# Fitting a three-helix face to a coffee phosphotransfer protein

A phenylalanine stands out on the target's surface: a flat, greasy aromatic ring on a helix, with glycines, polar side chains and charged side chains around it. Much of the binder's contact surface gathers around that ring. The target is a histidine-containing phosphotransfer protein from *Coffea arabica*, one of a family that relays phosphoryl groups in plant signaling. The binder is an 88-residue minibinder. Both the structures and the binding outcomes here are computed, by scoring modelled interfaces, and none is measured.

Target sequence: MNFKRINEGFRHGQLLQMIDEGYINLDFCGTMRDASATDPSSVVQIIHIYCAEMESLLFRLNRMIKDDSADLAVVTELSRTAKLKSERIGAERVLLECSNLVQACENKDIDNIHEALFYVKNEFKYTKTKLLDFAKLQKRIVNLENEEKKK

Starting design: MEEEEEEEIAGFSTRALLAFLISLQFALLDEERKMGDDDKGKKKKKKLKELAQEAKEAVEEIRKGKDLKEIKKAALKILKEIKKVIKS

Here is the predicted structure of the unmutated complex.
């Protein structure tokens, strides 16, 4: 048995832990399996892109809702984009809070928009940590596979 | 790396620990089947079989609702013994 098999065991445990805690759903599992079948390192890229795009969206949203003259149509569209990206990757906790944010935008409820964005940012912080830990483990497995091929 | 592995196991829920131990059990049995029948291979086969049985027993203890803290200690012990077999 080699270190790759040990790390694959850790990956299996980590995946189930994230599902049990509600951070990801079965769509995440399917997406990662499909990406891994083509190129195992693309799993790492998909996670990093999601995290970077969400950070940018949430930063813009935060700045806009502090401005009394903020364009609600733009806030709503950015909120829908954050929801869609979270749905596509399968980030369940963030997706649920993004749905609340979109609803607050559609109701034009400014106080609820502030509250909902706070919860999106909070859930994204915790989800990002879990996703980056998973990406780190995936990268370790890929590196070990490459070392095996050189032998 | 040992500190990271200790922290990861310490944080596992019941289901995560179960998945890890089951994966380890089958990985150990697969590796045992690959060992040769010479004197060195027989020693490794015996050790790998013992570790697979320990992993299986840990899984059974989880299913009986035993204390996860003790089972996490057993998982760490098994992992350390596997690394000794890899290096030998």

The phenylalanine is the target's F10. In the starting model, the binder's E5, E8 and I9 on helix 1, F12 in the following loop, F20 on helix 2 and L79 on helix 4 all touch it. Around this center lie three other zones. At one edge, the binder's E4 forms salt bridges with the target's K136 and R140. At another, the loop and the start of helix 2 meet the target's G13, Q17 and D20. Along the far side, A27, L28 and E31 on helix 2 and I82, K83 and I86 on helix 4 cover the target's first residues, M1 to I6.

Each mutant below is compared with the working design, meaning the best version so far.

## A16Y/E31V

This mutant puts tyrosine at A16 and valine at E31, both on helix 2, and the pair is expected to hurt. The working design stays as it is. A16 is a small residue resting against the target's G13 and Q17, while E31 touches M1 and its side chain hydrogen-bonds to the M1 backbone. The mutant's model gives no dependable placement, so its new contacts can't be read. A likely reason is size: tyrosine is far bulkier than alanine at a close-fitting spot. The share owed to E31V remains unknown.

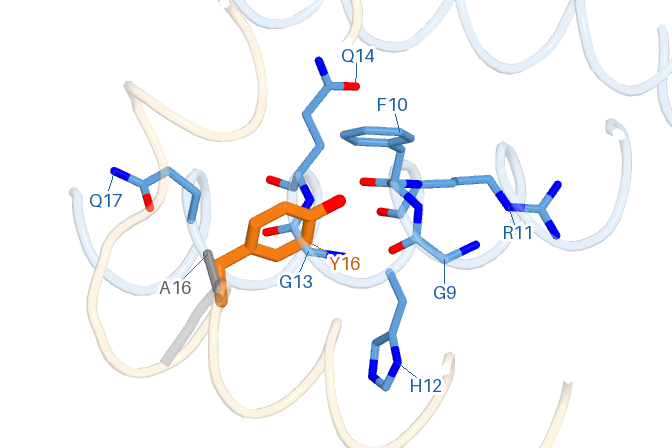
The A16Y replacement, set onto the earlier design's pose, with the old side chain in gray, the new one in orange and target residues including G13 and Q17 in blue. These views use one predicted model apiece and draw its polar contacts as dashes; the discussion ignores those that don't recur across predictions.

## A16I/I82V/I86E

Here isoleucine replaces A16, valine replaces I82 and glutamate replaces I86. The combination is expected to hurt, and it is not carried forward. Before the change, A16 sits against G13 and Q17, I82 covers M1 and I6, and I86 reaches M1, N2 and F3. The model of the mutant is too uncertain to show what replaces these contacts. I86E may matter most, since it brings a charge to a place where a greasy side chain meets M1 and F3, but three replacements arrive together and none can be singled out.

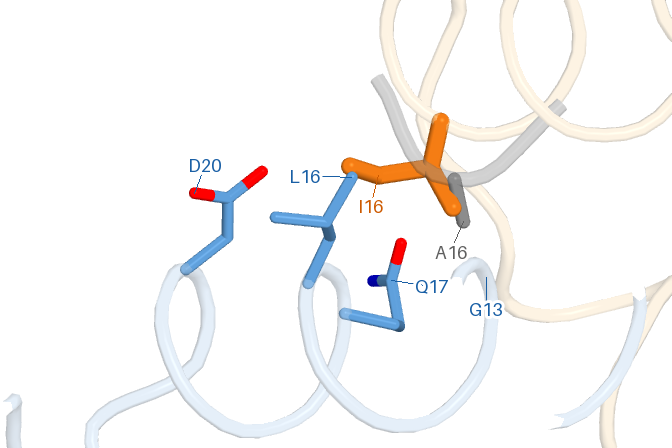
The A16I replacement near the target's G13, L16, Q17 and D20.

## F12P/A27L/K83R

Proline at F12, leucine at A27 and arginine at K83 make up this mutant. Together they are expected to hurt, so the working design is unchanged. F12 lays its ring on the target's F10 and G13, A27 touches M1 and R5, and K83 lies along F3. No trustworthy arrangement emerges for the new side chains. Loss of the aromatic ring facing F10 is a plausible cause, though the other two replacements could contribute.

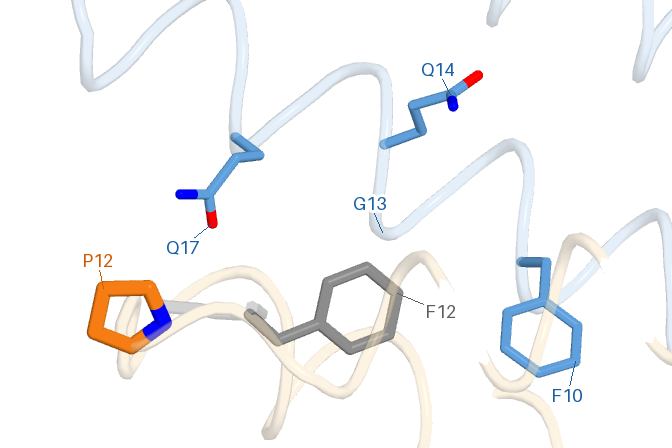
The F12P replacement, set onto the earlier design's pose, beside the target's F10, G13, Q14 and Q17.

## S13D/E70K

This mutant carries aspartate at S13, in the loop before helix 2, and lysine at E70 on helix 4. It is expected to help, and both replacements enter the working design. S13 starts with two hydrogen bonds to the target's Q17, one from its backbone and one from its side chain. D13 keeps the backbone bond, loses the side-chain one, and rests against Q17 and D20. That puts its negative charge close to another, on D20, which would normally count against it. E70 touches nothing on the target, and neither does K70. Elsewhere, A19 loses its contact with L16. The contacts don't account for the predicted gain, and the pair can't be separated.

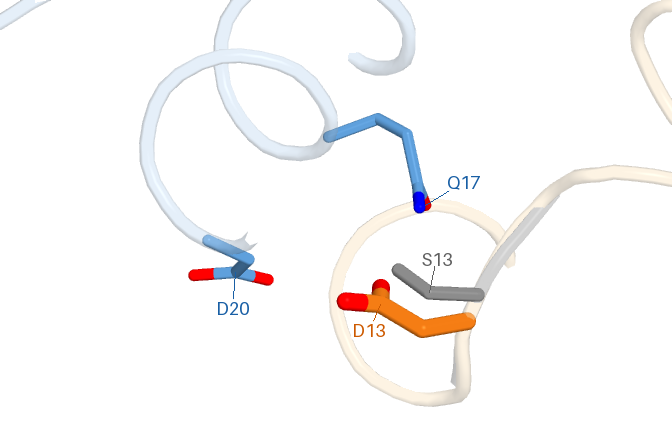
The S13D replacement beside the target's Q17 and D20.

## S23K

A single replacement puts lysine at S23 on helix 2, and it is expected to hurt badly. The working design keeps its serine. In that design S23 makes only light contact with the target's G9 and H12. The lysine model offers no reliable pose to compare. Even so, the result belongs to this one position, and the likely problem is a long, charged side chain where a small one sits close to the target's helix.

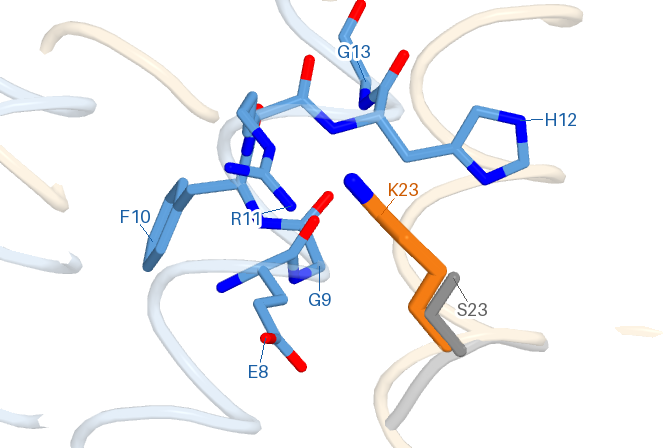
The S23K replacement, set onto the earlier design's pose, near target residues including G9 and H12.

## F12Q/F20M/L24A

In this mutant F12 becomes glutamine, F20 methionine and L24 alanine. The set is expected to hurt badly and is left behind. F12 contacts the target's F10 and G13, F20 covers G9 and F10, and L24 lightly brushes I6. The mutant has no well-defined interface from which to read new contacts. The two phenylalanines both meet F10, so the loss of two aromatic rings there may explain much of the predicted damage. How it divides among the three positions is not resolved.

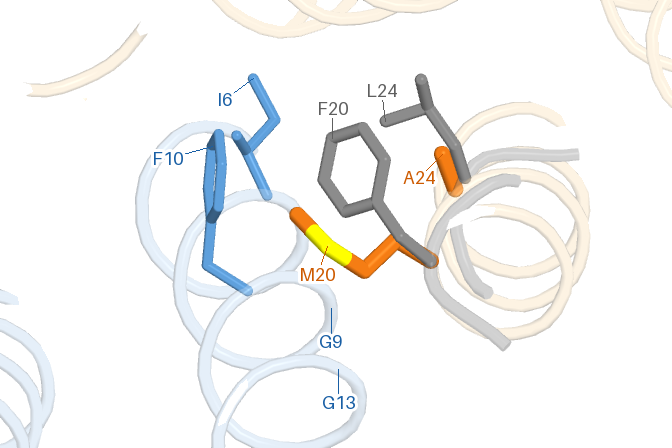
The F20M and L24A replacements, set onto the earlier design's pose, near the target's I6, G9, F10 and G13.

## E5A

Alanine replaces E5 on helix 1, alone, and this is expected to hurt badly. E5 therefore stays. Its side chain lies against the target's F10, in a region that also holds the basic residues K136 and R140. What alanine does instead is unclear, because the modelled pose isn't dependable. The simplest inference is that alanine is too short to cover F10 as glutamate does, and it also gives up the negative charge.

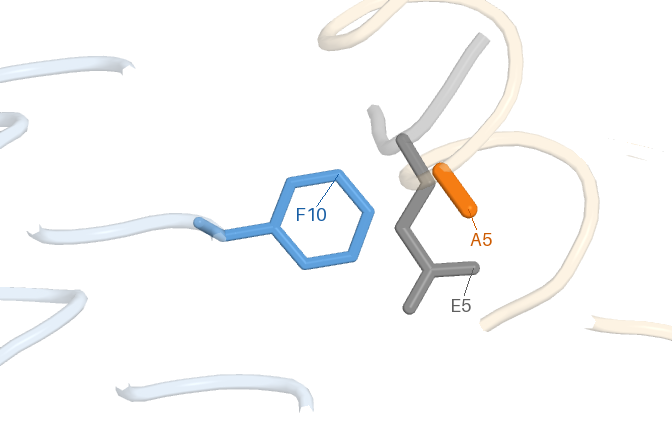
The E5A replacement beside the target's F10.

## E5G

The same position now takes glycine, again as the only replacement. The mutant is expected to hurt, though less severely than E5A, and the working design still holds E5. Glycine has no side chain to lay against F10, which fits the predicted loss. As with alanine, the new pose is too uncertain to interpret. Nothing in the contacts says why glycine fares less badly than alanine.

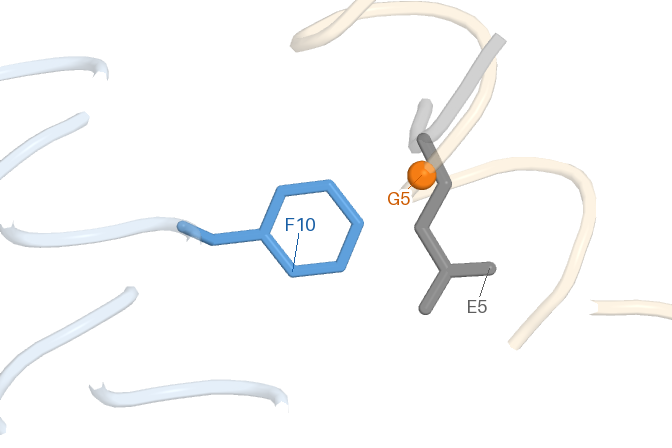
The E5G replacement beside the target's F10.

## E4R/E8H/F12M

This mutant brings arginine to E4, histidine to E8 and methionine to F12. The trio is expected to hurt badly, and the working design goes on without it. E4 holds salt bridges with the target's K136 and R140. E8 touches F10 and hydrogen-bonds to Q14, and F12 covers F10 and G13. The replacement contacts can't be assigned with any confidence. E4R is a strong suspect on charge alone, because it sets a positive side chain facing two positive ones, but the combination hides the effect of each replacement.

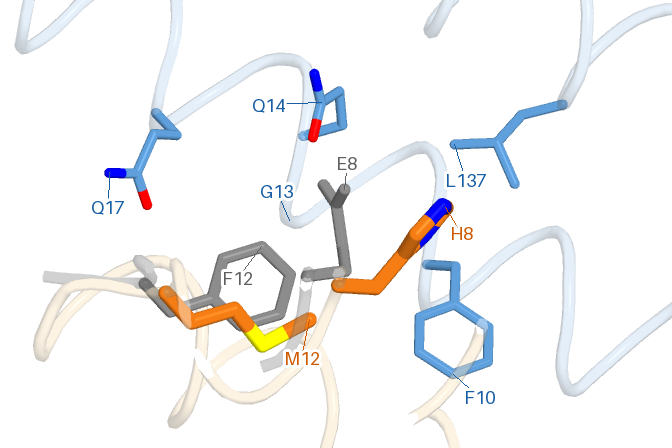
The E8H and F12M replacements near the target's F10, G13, Q14, Q17 and L137.

## E5P/D13Y

Proline goes in at E5 and tyrosine at D13. The double mutant is expected to hurt badly, so neither replacement is kept. E5 covers F10, while D13 holds Q17 through a backbone hydrogen bond and lies near D20. The model doesn't settle on a convincing interface. Losing the acidic side chain at position 5 probably contributes, in keeping with E5A and E5G. Whether tyrosine in the loop adds to the harm can't be told from this mutant.

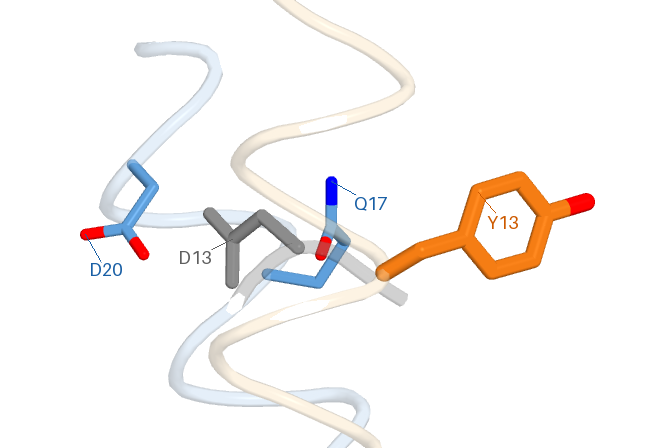
The D13Y replacement, set onto the earlier design's pose, near the target's Q17 and D20.

## F12R/L24S/E31Y

Arginine replaces F12, serine replaces L24 and tyrosine replaces E31. The mutant is expected to hurt badly, and the working design remains in place. F12 contacts F10 and G13, L24 only grazes I6, and E31 rests on M1. The altered side chains have no pose firm enough to describe. Swapping an aromatic ring for a charged chain beside F10 is a reasonable explanation, with the contributions of L24S and E31Y left open.

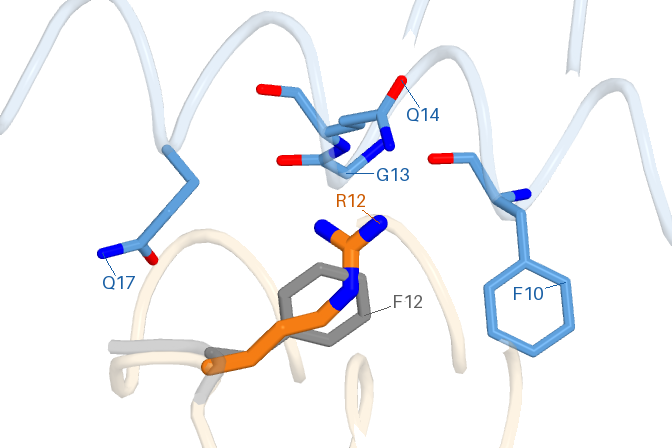
The F12R replacement, set onto the earlier design's pose, beside the target's F10, G13, Q14 and Q17.

## E8M

Methionine replaces E8 on helix 1, with no other change. It is expected to help greatly, and M8 joins the working design. The glutamate touches the target's F10 and hydrogen-bonds to Q14. The methionine gives up that hydrogen bond, keeps the contact with F10 and adds one with L137. The likely reason is polarity: a greasy, flexible side chain suits two greasy neighbors better than a charged one does. Because the replacement stands alone, the predicted gain belongs to it.

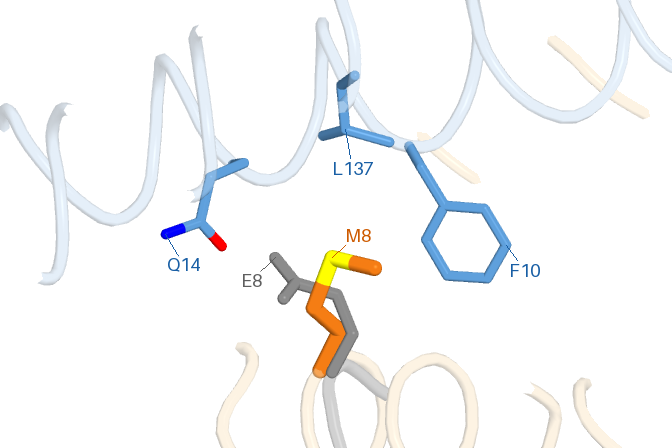
The E8M replacement with the target's F10, Q14 and L137.

## K83L

Leucine takes the place of K83 on helix 4, as a lone replacement. It is expected to hurt, so the lysine remains. K83 lies against the target's F3, and L83 has no lasting contact with the target. I86 also loses its contact with N2. In exchange, E5 gains a salt bridge with R140, which evidently isn't enough to offset the change in the prediction. Leucine's shorter side chain may simply fail to cover F3.

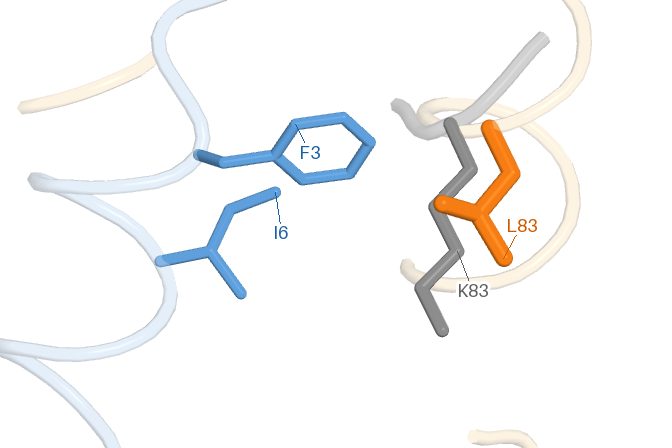
The K83L replacement near the target's F3 and I6.

## S23K/I78V

Lysine returns at S23, this time with valine at I78 on helix 4. The pair is expected to hurt badly and is not adopted. S23 again sits lightly by G9 and H12, and I78 has no steady contact with the target. The mutant's interface is too poorly defined to read. S23K alone already carries a large predicted penalty, so the lysine is the likelier source here too, although I78V isn't tested separately.

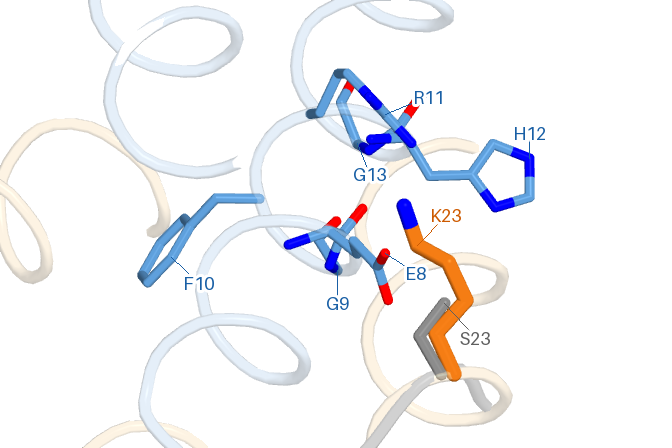
The S23K replacement, set onto the earlier design's pose, near target residues including G9 and H12.

## A19T/K83V/I86L

Threonine replaces A19, valine replaces K83 and leucine replaces I86. This mutant is expected to hurt badly, and the working design is kept. A19 touches H12, and T19 keeps that contact while adding L16. K83 lies on F3, but V83 only skims it. I86 spans M1, N2 and F3, whereas L86 holds M1 alone. E5 also gains a salt bridge with R140. The weaker cover over the target's first residues offers a plausible explanation, outweighing the added contacts, but no single replacement can be blamed.

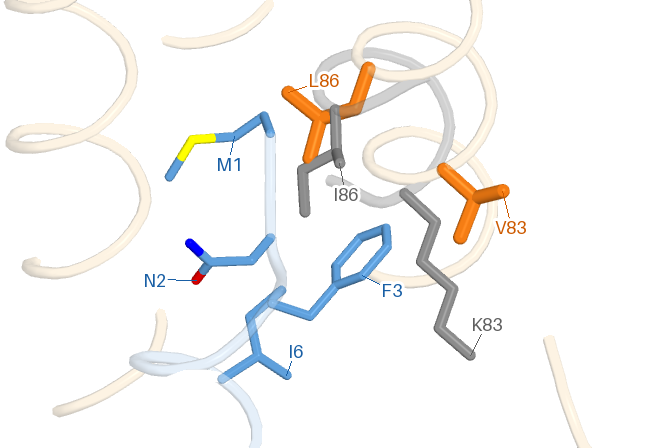
The I86L and K83V replacements near the target's M1, N2, F3 and I6.

## E5Y/G11N/S23K

Tyrosine at E5, asparagine at G11 and lysine at S23 come together here. They are expected to hurt badly, so the working design does not change. Several new contacts look attractive: Y5 stays on F10 and hydrogen-bonds to N7, N11 makes a backbone hydrogen bond to Q17 where G11 has only a faint contact, and K23 rests on G9 and H12. Against these, E4 loses its salt bridge with K136, A19 loses H12, and E31 loses its hydrogen bond to the M1 backbone. S23K hurts on its own in the predictions and may do so here, even with its contacts in view.

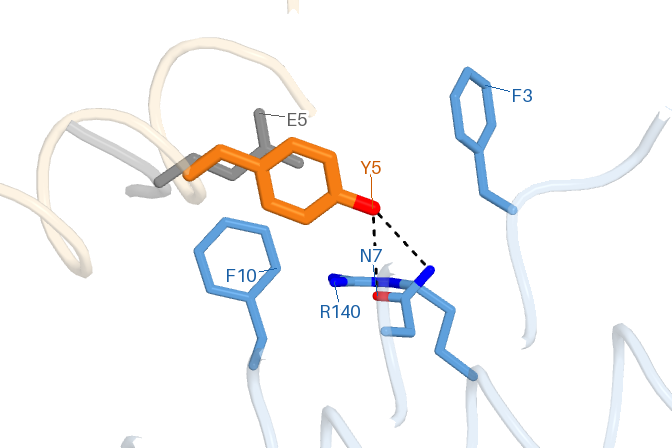
The E5Y replacement near the target's F3, N7, F10 and R140.

## E2D/G11N/T14P

Aspartate replaces E2, asparagine replaces G11 and proline replaces T14, at the start of helix 2. The mutant is expected to help, and all three replacements are carried forward. Positions 2 and 14 have no steady contact with the target before or after. G11 touches Q17 only faintly, while N11 makes a backbone hydrogen bond to it. R15, next to the new proline, gains contact with L16. These additions agree with the predicted gain, but they don't show which replacement earns it.

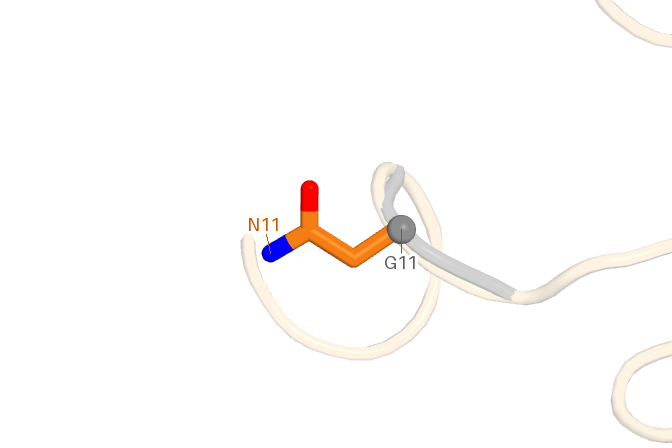
The G11N replacement, with no target residue close enough to be drawn.

## The finished design

The best design of the run is this working design, which carries E2D, E8M, G11N, S13D, T14P and E70K. It is expected to bind far better than the start, and its modelled interface is well defined.

Final design: MDEEEEEMIANFDPRALLAFLISLQFALLDEERKMGDDDKGKKKKKKLKELAQEAKEAVEEIRKGKDLKKIKKAALKILKEIKKVIKS

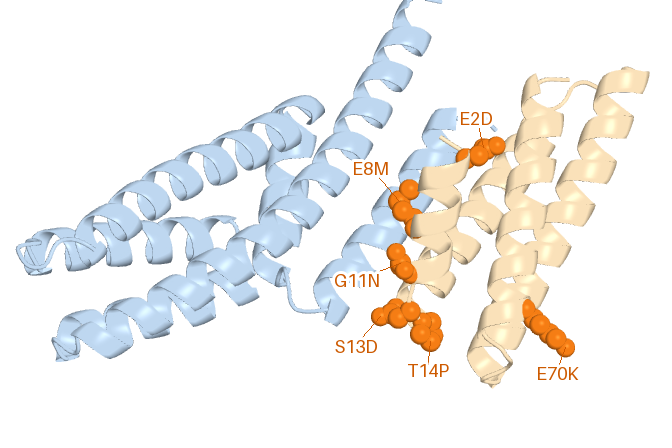
The whole final complex, with the target in pale blue, the binder in pale orange and the side chains that differ from the start as orange spheres.

## What this target wants from a binder

The predictions favor a greasy, partly aromatic surface around the target's F10. Position 8 gives the clearest lesson: methionine, reaching both F10 and L137, is favored over glutamate. F12 and F20 also cover F10. Proline, glutamine, methionine and arginine at position 12 all appear in mutants expected to hurt, always with other replacements, so the case for phenylalanine is consistent but not isolated.

Not every neighbor of F10 should be greasy. Position 5 favors glutamate: alanine and glycine hurt as single replacements, and proline and tyrosine do no better in combinations. E4 belongs with the target's basic K136 and R140, where a positive side chain is a poor prospect on charge grounds.

Along helix 2, small residues look suitable where the binder runs close to the target. S23 should not become lysine, a result predicted for the single replacement. A16 probably should not become tyrosine or isoleucine, though both are seen only in company. In the loop, D13 and N11 each offer a backbone hydrogen bond to Q17, but their separate value is unresolved.

At the target's first residues, K83 is favored over leucine for covering F3, with valine and arginine also faring poorly in combinations. I86 is best left greasy and broad in its contacts, and E31 is worth keeping for its bond to the M1 backbone, both with the doubt that comes from mixed mutants. A new contact alone is no guarantee of a predicted gain, so each replacement should be weighed by what the rest of the interface loses.